Substitutions in a minibinder against a putative pre-16S rRNA nuclease

The target was a putative pre-16S rRNA nuclease from a Verrucomicrobiota bacterium.

Target sequence: MIARLLGLDYGDSRIGLAISDQLGSFAHPYRTLPSGHRVVEEIRAIVAREQISGIVIGLPRNMDGTLGSSAAKAKTFGEQLALALPAIKILFWDERLTTQEAQRALHAAGKTTRQSRKMIDQVAAQILLQNYLDSLQWARLSNA

Starting binder sequence: KMSLKELIELLKVKKLYYKQLQEYIAEMIKNGIPFSEDFEEQFNKSFKKKNPDGYDILIKFKQ

A model of the two together, with the target as the first chain:
Amino acid sequence: MIARLLGLDYGDSRIGLAISDQLGSFAHPYRTLPSGHRVVEEIRAIVAREQISGIVIGLPRNMDGTLGSSAAKAKTFGEQLALALPAIKILFWDERLTTQEAQRALHAAGKTTRQSRKMIDQVAAQILLQNYLDSLQWARLSNA
Amino acid sequence: KMSLKELIELLKVKKLYYKQLQEYIAEMIKNGIPFSEDFEEQFNKSFKKKNPDGYDILIKFKQ
Repeated sequence: MIARLLGLDYGDSRIGLAISDQLGSFAHPYRTLPSGHRVVEEIRAIVAREQISGIVIGLPRNMDGTLGSSAAKAKTFGEQLALALPAIKILFWDERLTTQEAQRALHAAGKTTRQSRKMIDQVAAQILLQNYLDSLQWARLSNA
Repeated sequence: KMSLKELIELLKVKKLYYKQLQEYIAEMIKNGIPFSEDFEEQFNKSFKKKNPDGYDILIKFKQ
């Protein structure tokens, strides 16, 4: 049985979430949560409700391709989740593996409203989770 | 056990699914339509309607 995964796009104000199908083939946008003192509790509830087995957290890169303060914040948050959810695998995914076209489309689409910003956070999570799922599928085909 | 022909067909359908999913998402963003809690179900219904044979292939090989 392939367990569901949660994709997580960390931000200082908002956290975007995506969820995999039960087969681990496709990622779909799921939810946007406000960052803050309740967010870990909200994620725990989602993990229980959706029977999540793992969380994939994106590591954003600076414009020069280096990991900076945004990636450090994402790592710190992932460590907090690992402490709060000891049965759940927490892993980090390098967002450099996301296509530039998807990144530009997200940027162009999400400039003007609170609603658009929430949707962009969810799509960013969807894209990073999909890239991770594709890497697993490639590994399975190569090992067959 | 899946044949090479069946594997190629499945990979083509998976590629089509993802392409249509990203197009569906982009259209919702363009029109300002928020993603609902049943987004996956709604998209799968749309995909099945447009690609009934493709959807059948996805279901057949999900085991």

None of these binders was made or assayed, so all structures and effects on binding are predictions.

The first variant put Leu21→Gln + Phe35→Leu + Ser36→Gly into the starting binder, which served as the parent. Leu21 had rested against target His28 and Phe35 against target Pro29, Met119, Gln122 and Val123, while Ser36 had no lasting contact. Computed binding was about the same, and the parent was kept. Gln21 hydrogen-bonded to the target's His28, Gln126 and Ala27 backbone. Leu35 kept target Pro29 and Met119 and made a backbone hydrogen bond to Gln122, but lost Val123. Gains and losses may have cancelled.

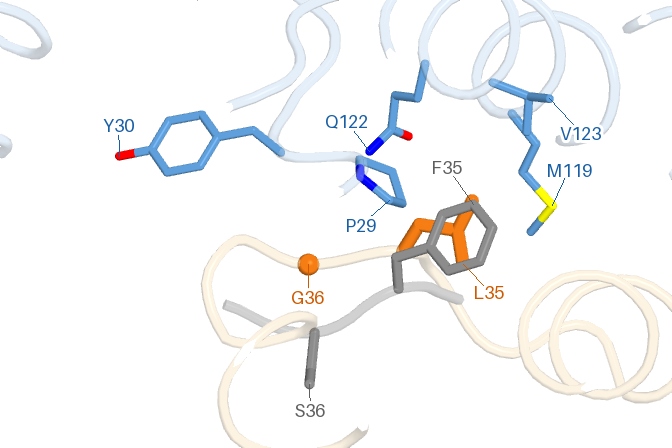
Phe35→Leu + Ser36→Gly near target Pro29, Tyr30 and Met119, with old side chains gray, new ones orange and target residues blue. Throughout, dashed lines are the polar contacts of just the one model drawn; the text counts only contacts that most of the models share.

Leu7→Met + Phe35→Thr + Glu40→Leu replaced a leucine that grazed target Leu141, the same loop phenylalanine, and a glutamate salt-bridged to target Arg4. The variant ranked far lower. It could not be placed reliably on the target, but losing both a large hydrophobic side chain and a charge pair is a plausible cause.

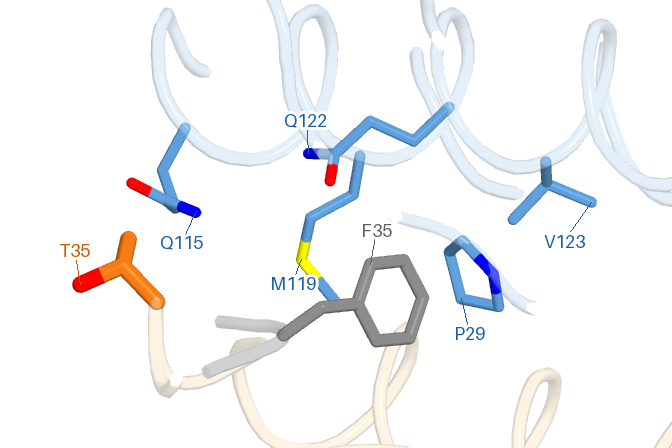
Phe35→Thr, overlaid on the parent's pose, near target Pro29, Met119 and Val123.

In Met28→Tyr + Phe39→Thr + Glu40→Gln, the methionine had brushed target Met119, the phenylalanine had covered target His28 and Pro29, and the glutamate had paired with target Arg4. Computed binding went down sharply. No dependable pose emerged, perhaps because threonine cannot cover the surface a ring does and glutamine lacks the charge for a salt bridge.

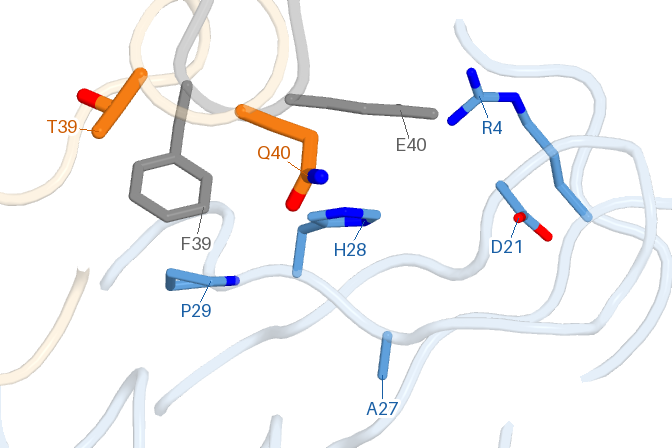
Phe39→Thr + Glu40→Gln, overlaid on the parent's pose, near target Arg4, His28 and Pro29.

Ile25→Leu + Pro34→Ser + Lys62→Trp changed residues that lay against target Pro29, Gln115 and Leu23, respectively. The set was expected to hurt binding. All those partners were retained, with Ser34 now hydrogen-bonding to target Gln115, and Trp62 also reached target Arg140. The contacts did not explain the decline.

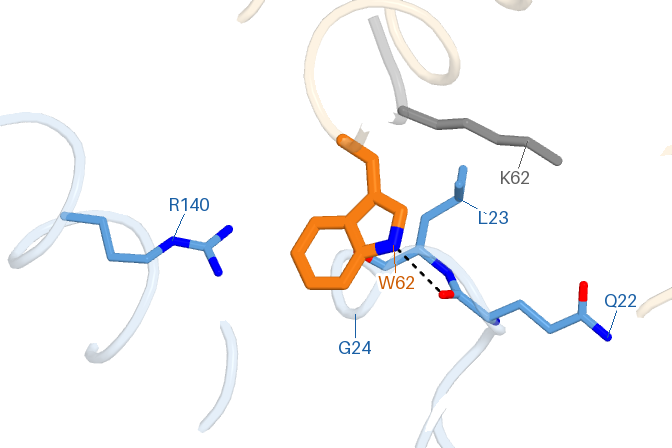
Lys62→Trp beside target Leu23 and Arg140.

Tyr18→Arg + Phe35→Leu + Ser36→Gly combined the earlier loop substitutions with the replacement of a first-helix tyrosine that touched target Gln130. Computed binding went up, and this variant became the parent. Arg18 lay along target Phe26 and Gln130 and formed a salt bridge with target Asp134. Binder Tyr17 and Glu37 gained packing against target His28 and Tyr30, respectively, while binder Gln22 lost its hydrogen bond to target Gln126. Since the loop pair had brought no net gain in the first variant, arginine's long, charged side chain was the likeliest contributor, though it was not tried alone.

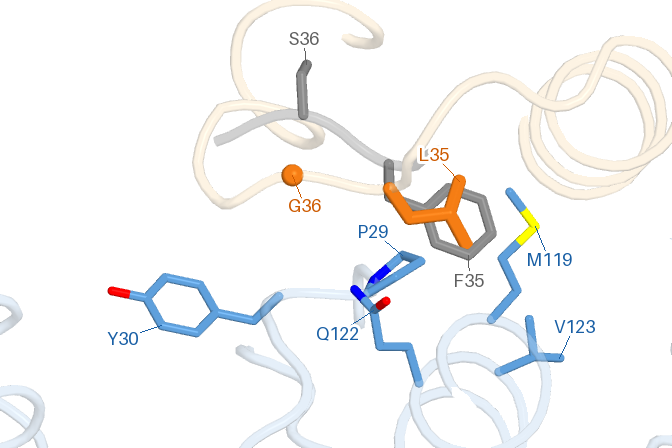
Phe35→Leu + Ser36→Gly near target Pro29, Tyr30, Met119 and Gln122.

Next came Gly32→Ser + Glu37→Lys + Phe39→Trp. Gly32 had skimmed target Gln115 and Met119, and Phe39 had sat on target His28 and Pro29. Glu37, in the loop, had shared a backbone hydrogen bond with target Tyr30 and formed salt bridges with target Arg31 and Arg49. The result ranked far below the parent and had no trustworthy pose. A lysine facing arginines would probably be repelled, and tryptophan may have been too bulky.

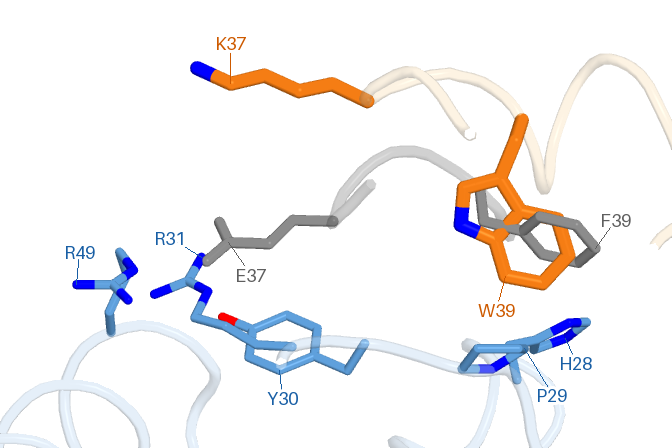
Glu37→Lys + Phe39→Trp near target His28, Pro29, Arg31 and Arg49.

Leu7→Arg + Leu21→Gln + Gln42→Arg altered two positions without stable contacts, along with Leu21, which leaned on target His28. This variant ranked higher and was carried forward as the parent. Gln21 hydrogen-bonded to the target's His28 and Ala27 backbone, and neither arginine found a steady partner. An amide plausibly suits this polar strand better than leucine does. However, Gln21 had also appeared in the first variant without a net gain, so the surrounding sequence or the added charges may have mattered.

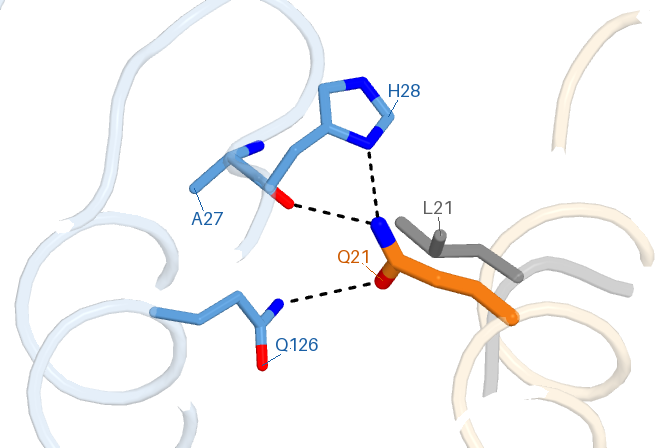
Leu21→Gln beside target Ala27, His28 and Gln126.

Tyr24→Phe + Lys49→Glu + Phe61→Tyr changed one residue in each helix, none in sustained contact with the target. Computed binding hardly moved, and the parent stayed. The new side chains did not engage the target either, which probably explains the lack of effect.

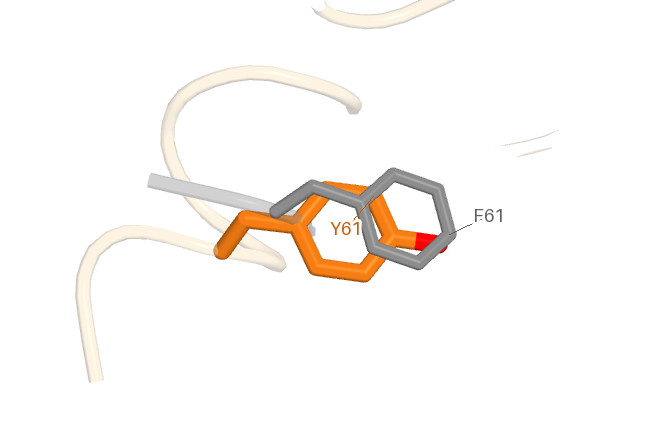
Phe61→Tyr, with no target residue near enough to draw.

Of the residues replaced in Met2→Leu + Ile33→Thr + Asp53→Asn, only Ile33 had reached the target, lightly touching its Met119. The variant ranked about level with the parent and was not kept. Thr33 made the same faint contact and the others made none, suggesting that these positions contributed little.

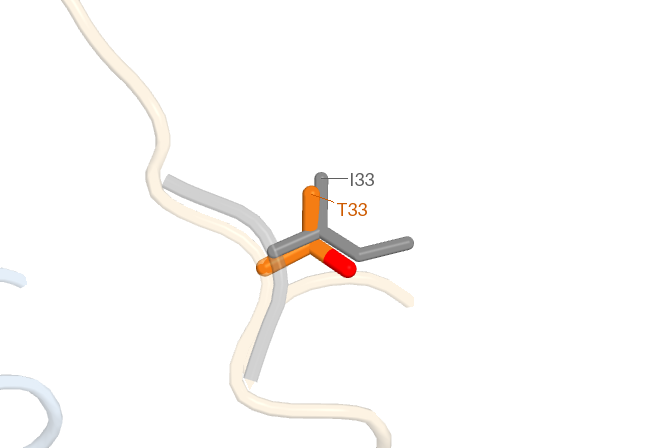
Ile33→Thr, with no target residue close enough to show.

Leu35→Ser + Glu37→Trp + Phe39→Gln replaced the leucine on target Pro29 and Met119, the glutamate at target Tyr30, Arg31 and Arg49, and the ring over target His28 and Pro29. Together they were expected to hurt binding badly. Ser35 and Trp37 held no stable contacts, and Gln39 only grazed target Pro29. The binder had apparently lost both hydrophobic and charged anchors along this strand.

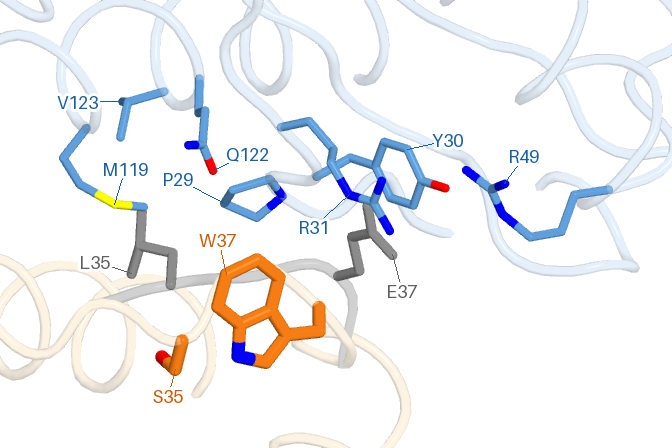
Leu35→Ser + Glu37→Trp near target Pro29, Arg31, Arg49 and Met119.

Tyr17→Met + Glu37→Gln + Glu40→Ala exchanged a tyrosine lying on target Phe26 and His28, the glutamate paired with target Arg31 and Arg49, and the one paired with target Arg4. Computed binding fell steeply. Met17 retained only target Phe26. Gln37 kept the backbone bond to target Tyr30 and hydrogen-bonded to target Arg31, and Ala40 still touched target His28, but their salt bridges were gone. Neutral contacts seemed a poor replacement for charge pairs, although the lost ring may also have counted.

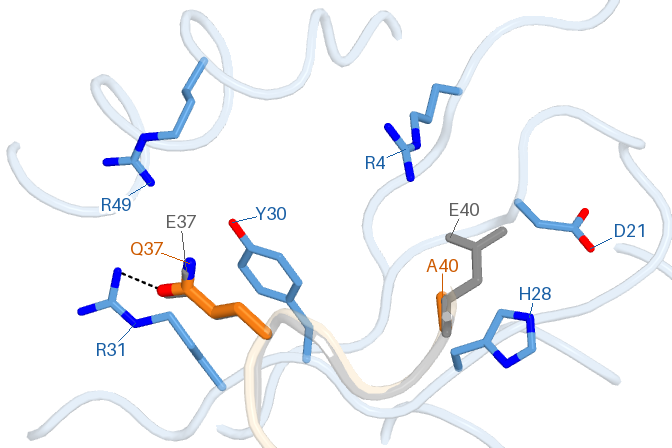
Glu37→Gln + Glu40→Ala near target Arg4, Tyr30, Arg31 and Arg49.

In Ser3→Thr + Arg18→Tyr + Gly36→Leu, the serine had no regular partner, the arginine had bridged to target Asp134, and the glycine had lightly touched target Pro29, Tyr30 and Gln122. The variant ranked much lower. Tyr18 kept target Gln130 but lost Phe26 and Asp134, while contacts at the other two positions changed little. This again pointed to Arg18, though losing a flexible loop glycine could have added to the cost.

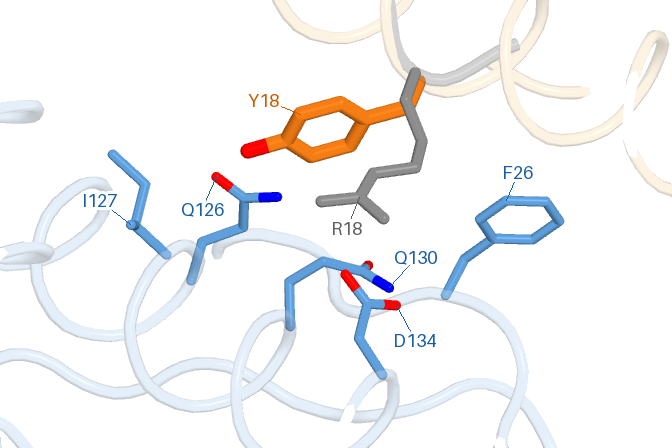
Arg18→Tyr beside target Phe26, Gln130 and Asp134.

Arg18→Lys + Gln21→Tyr + Glu40→Ser changed the binder's partners for target Asp134, for Ala27 and His28, and for Arg4, respectively. Computed binding went far down, and the complex could not be modelled with confidence. Lysine preserved the positive charge, but the loss of arginine's reach, the amide or the acid could each have contributed.

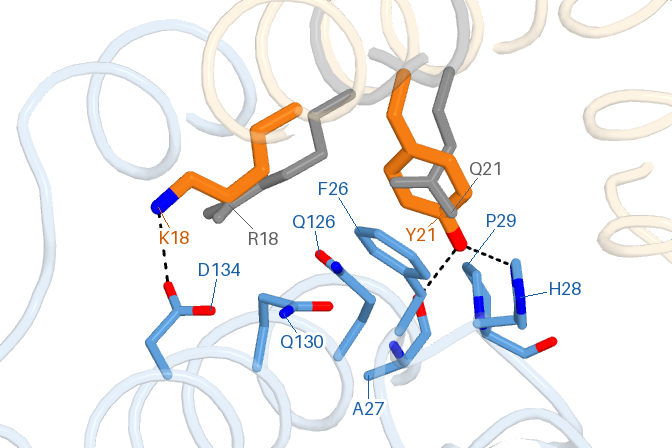
Arg18→Lys + Gln21→Tyr near target Ala27, His28 and Asp134.

Leu35→Phe + Glu37→Arg + Leu58→Val involved the leucine on target Pro29 and Met119, the glutamate facing target Arg31 and Arg49, and a third-helix leucine on target Phe26. It ranked lower than the parent. Phe35 regained target Gln122 and Val123, and Val58 still met target Phe26. Arg37, however, lost the glutamate's contacts and sat close to target Arg49, making charge repulsion a likely factor.

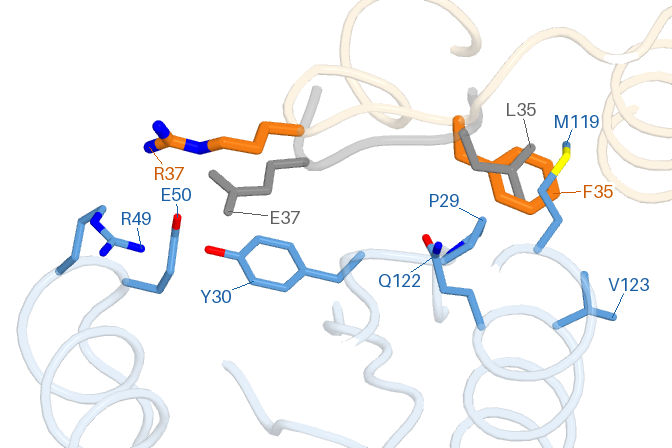
Leu35→Phe + Glu37→Arg near target Pro29, Tyr30, Arg49 and Met119.

Lys14→Glu + Arg18→Ile + Glu40→Lys replaced a lysine resting on target Phe26 and the residues bridged to target Asp134 and Arg4. A large drop in computed binding followed. Glu14 hydrogen-bonded to target Gln137 and Ile18 kept target Phe26 and Gln130, but the salt bridges vanished and Lys40 brought a positive charge next to target Arg4. Binder Glu37 also lost its hold on target Tyr30, so the disruption may have spread to the loop.

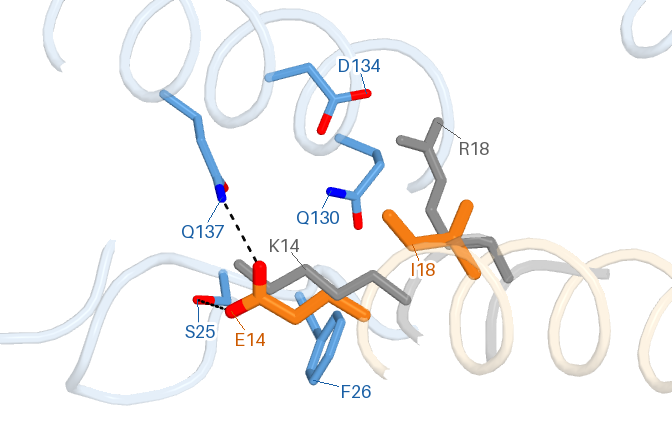
Lys14→Glu + Arg18→Ile near target Phe26, Asp134 and Gln137.

In Ile29→Lys + Phe39→Tyr + Glu40→Asp, the isoleucine had contacted target Met119, the phenylalanine target His28 and Pro29, and the glutamate target Arg4 and His28. The combination was expected to hurt greatly, and its placement was uncertain. A charge beside methionine, an added hydroxyl and a shorter acid were all possible causes that could not be separated.

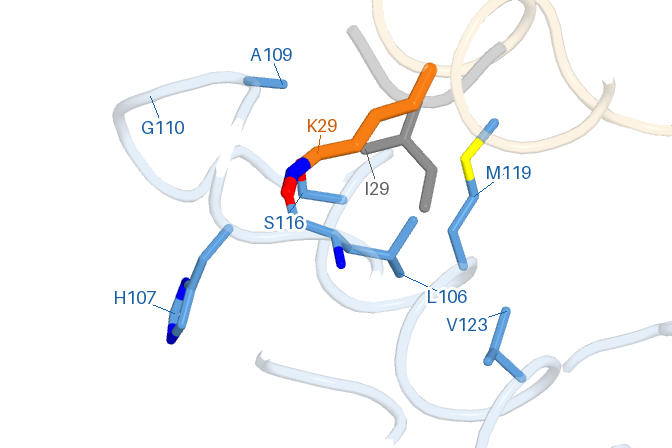
Ile29→Lys near target Leu106, Ala109 and Met119.

Lys14→Met + Gly32→Ser + Pro34→Asn changed the lysine on target Phe26 and two loop residues at the fringe of target Gln115 and Met119. Computed binding was essentially unchanged, so the parent remained. Met14 kept the contact with target Phe26, and Asn34 hydrogen-bonded to target Gln115. Tolerance of Ser32 here suggested that the earlier variant containing it had suffered mainly from Glu37→Lys, Phe39→Trp or both.

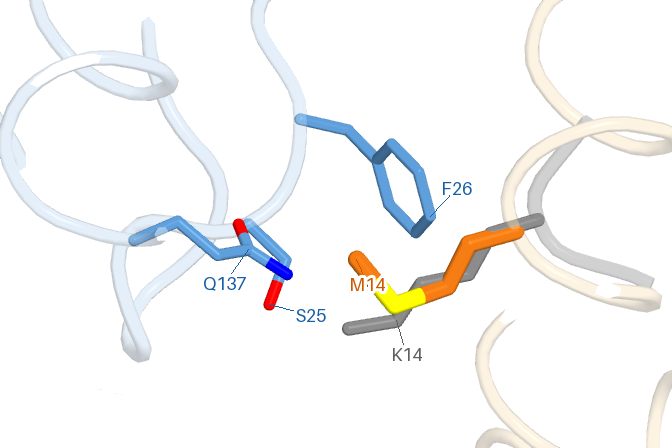
Lys14→Met beside target Ser25, Phe26 and Gln137.

The best design carried Leu7→Arg + Tyr18→Arg + Leu21→Gln + Phe35→Leu + Ser36→Gly + Gln42→Arg. It ranked far higher than the starting binder, and its interface was predicted with confidence.

Final binder sequence: KMSLKERIELLKVKKLYRKQQQEYIAEMIKNGIPLGEDFEERFNKSFKKKNPDGYDILIKFKQ

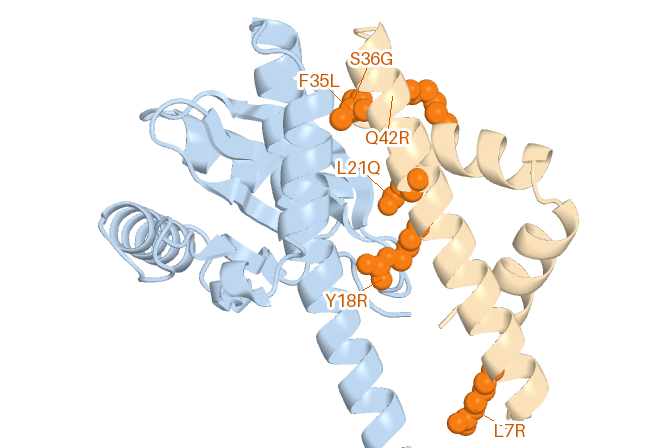
The final complex, with the target pale blue, the binder pale orange and side chains that differ from the start as orange spheres.

Overall, the predictions favored a binder that covered the target's Phe26 to Arg31 stretch and matched the charges around it. That meant binder Glu37 facing target Arg31 and Arg49, binder Glu40 facing target Arg4, and binder Arg18 reaching target Asp134. The preferred packing came from binder Phe39 over target His28 and Pro29, binder Tyr17 over target Phe26 and His28, and leucine or phenylalanine at binder position 35 against target Pro29 and Met119. Binder Ile25, Ile29 and Leu58 added hydrophobic support, and Gln21 supplied hydrogen bonds to the target strand.

The predictions disfavored variants that neutralized or reversed those binder charges, shortened Glu40, replaced Arg18 or Phe39 even with a similar residue, or put a small polar side chain at position 35. Binder positions away from the interface, and loop positions 32 to 34, tolerated some change. Because substitutions always came in groups, each single-position preference remains an inference.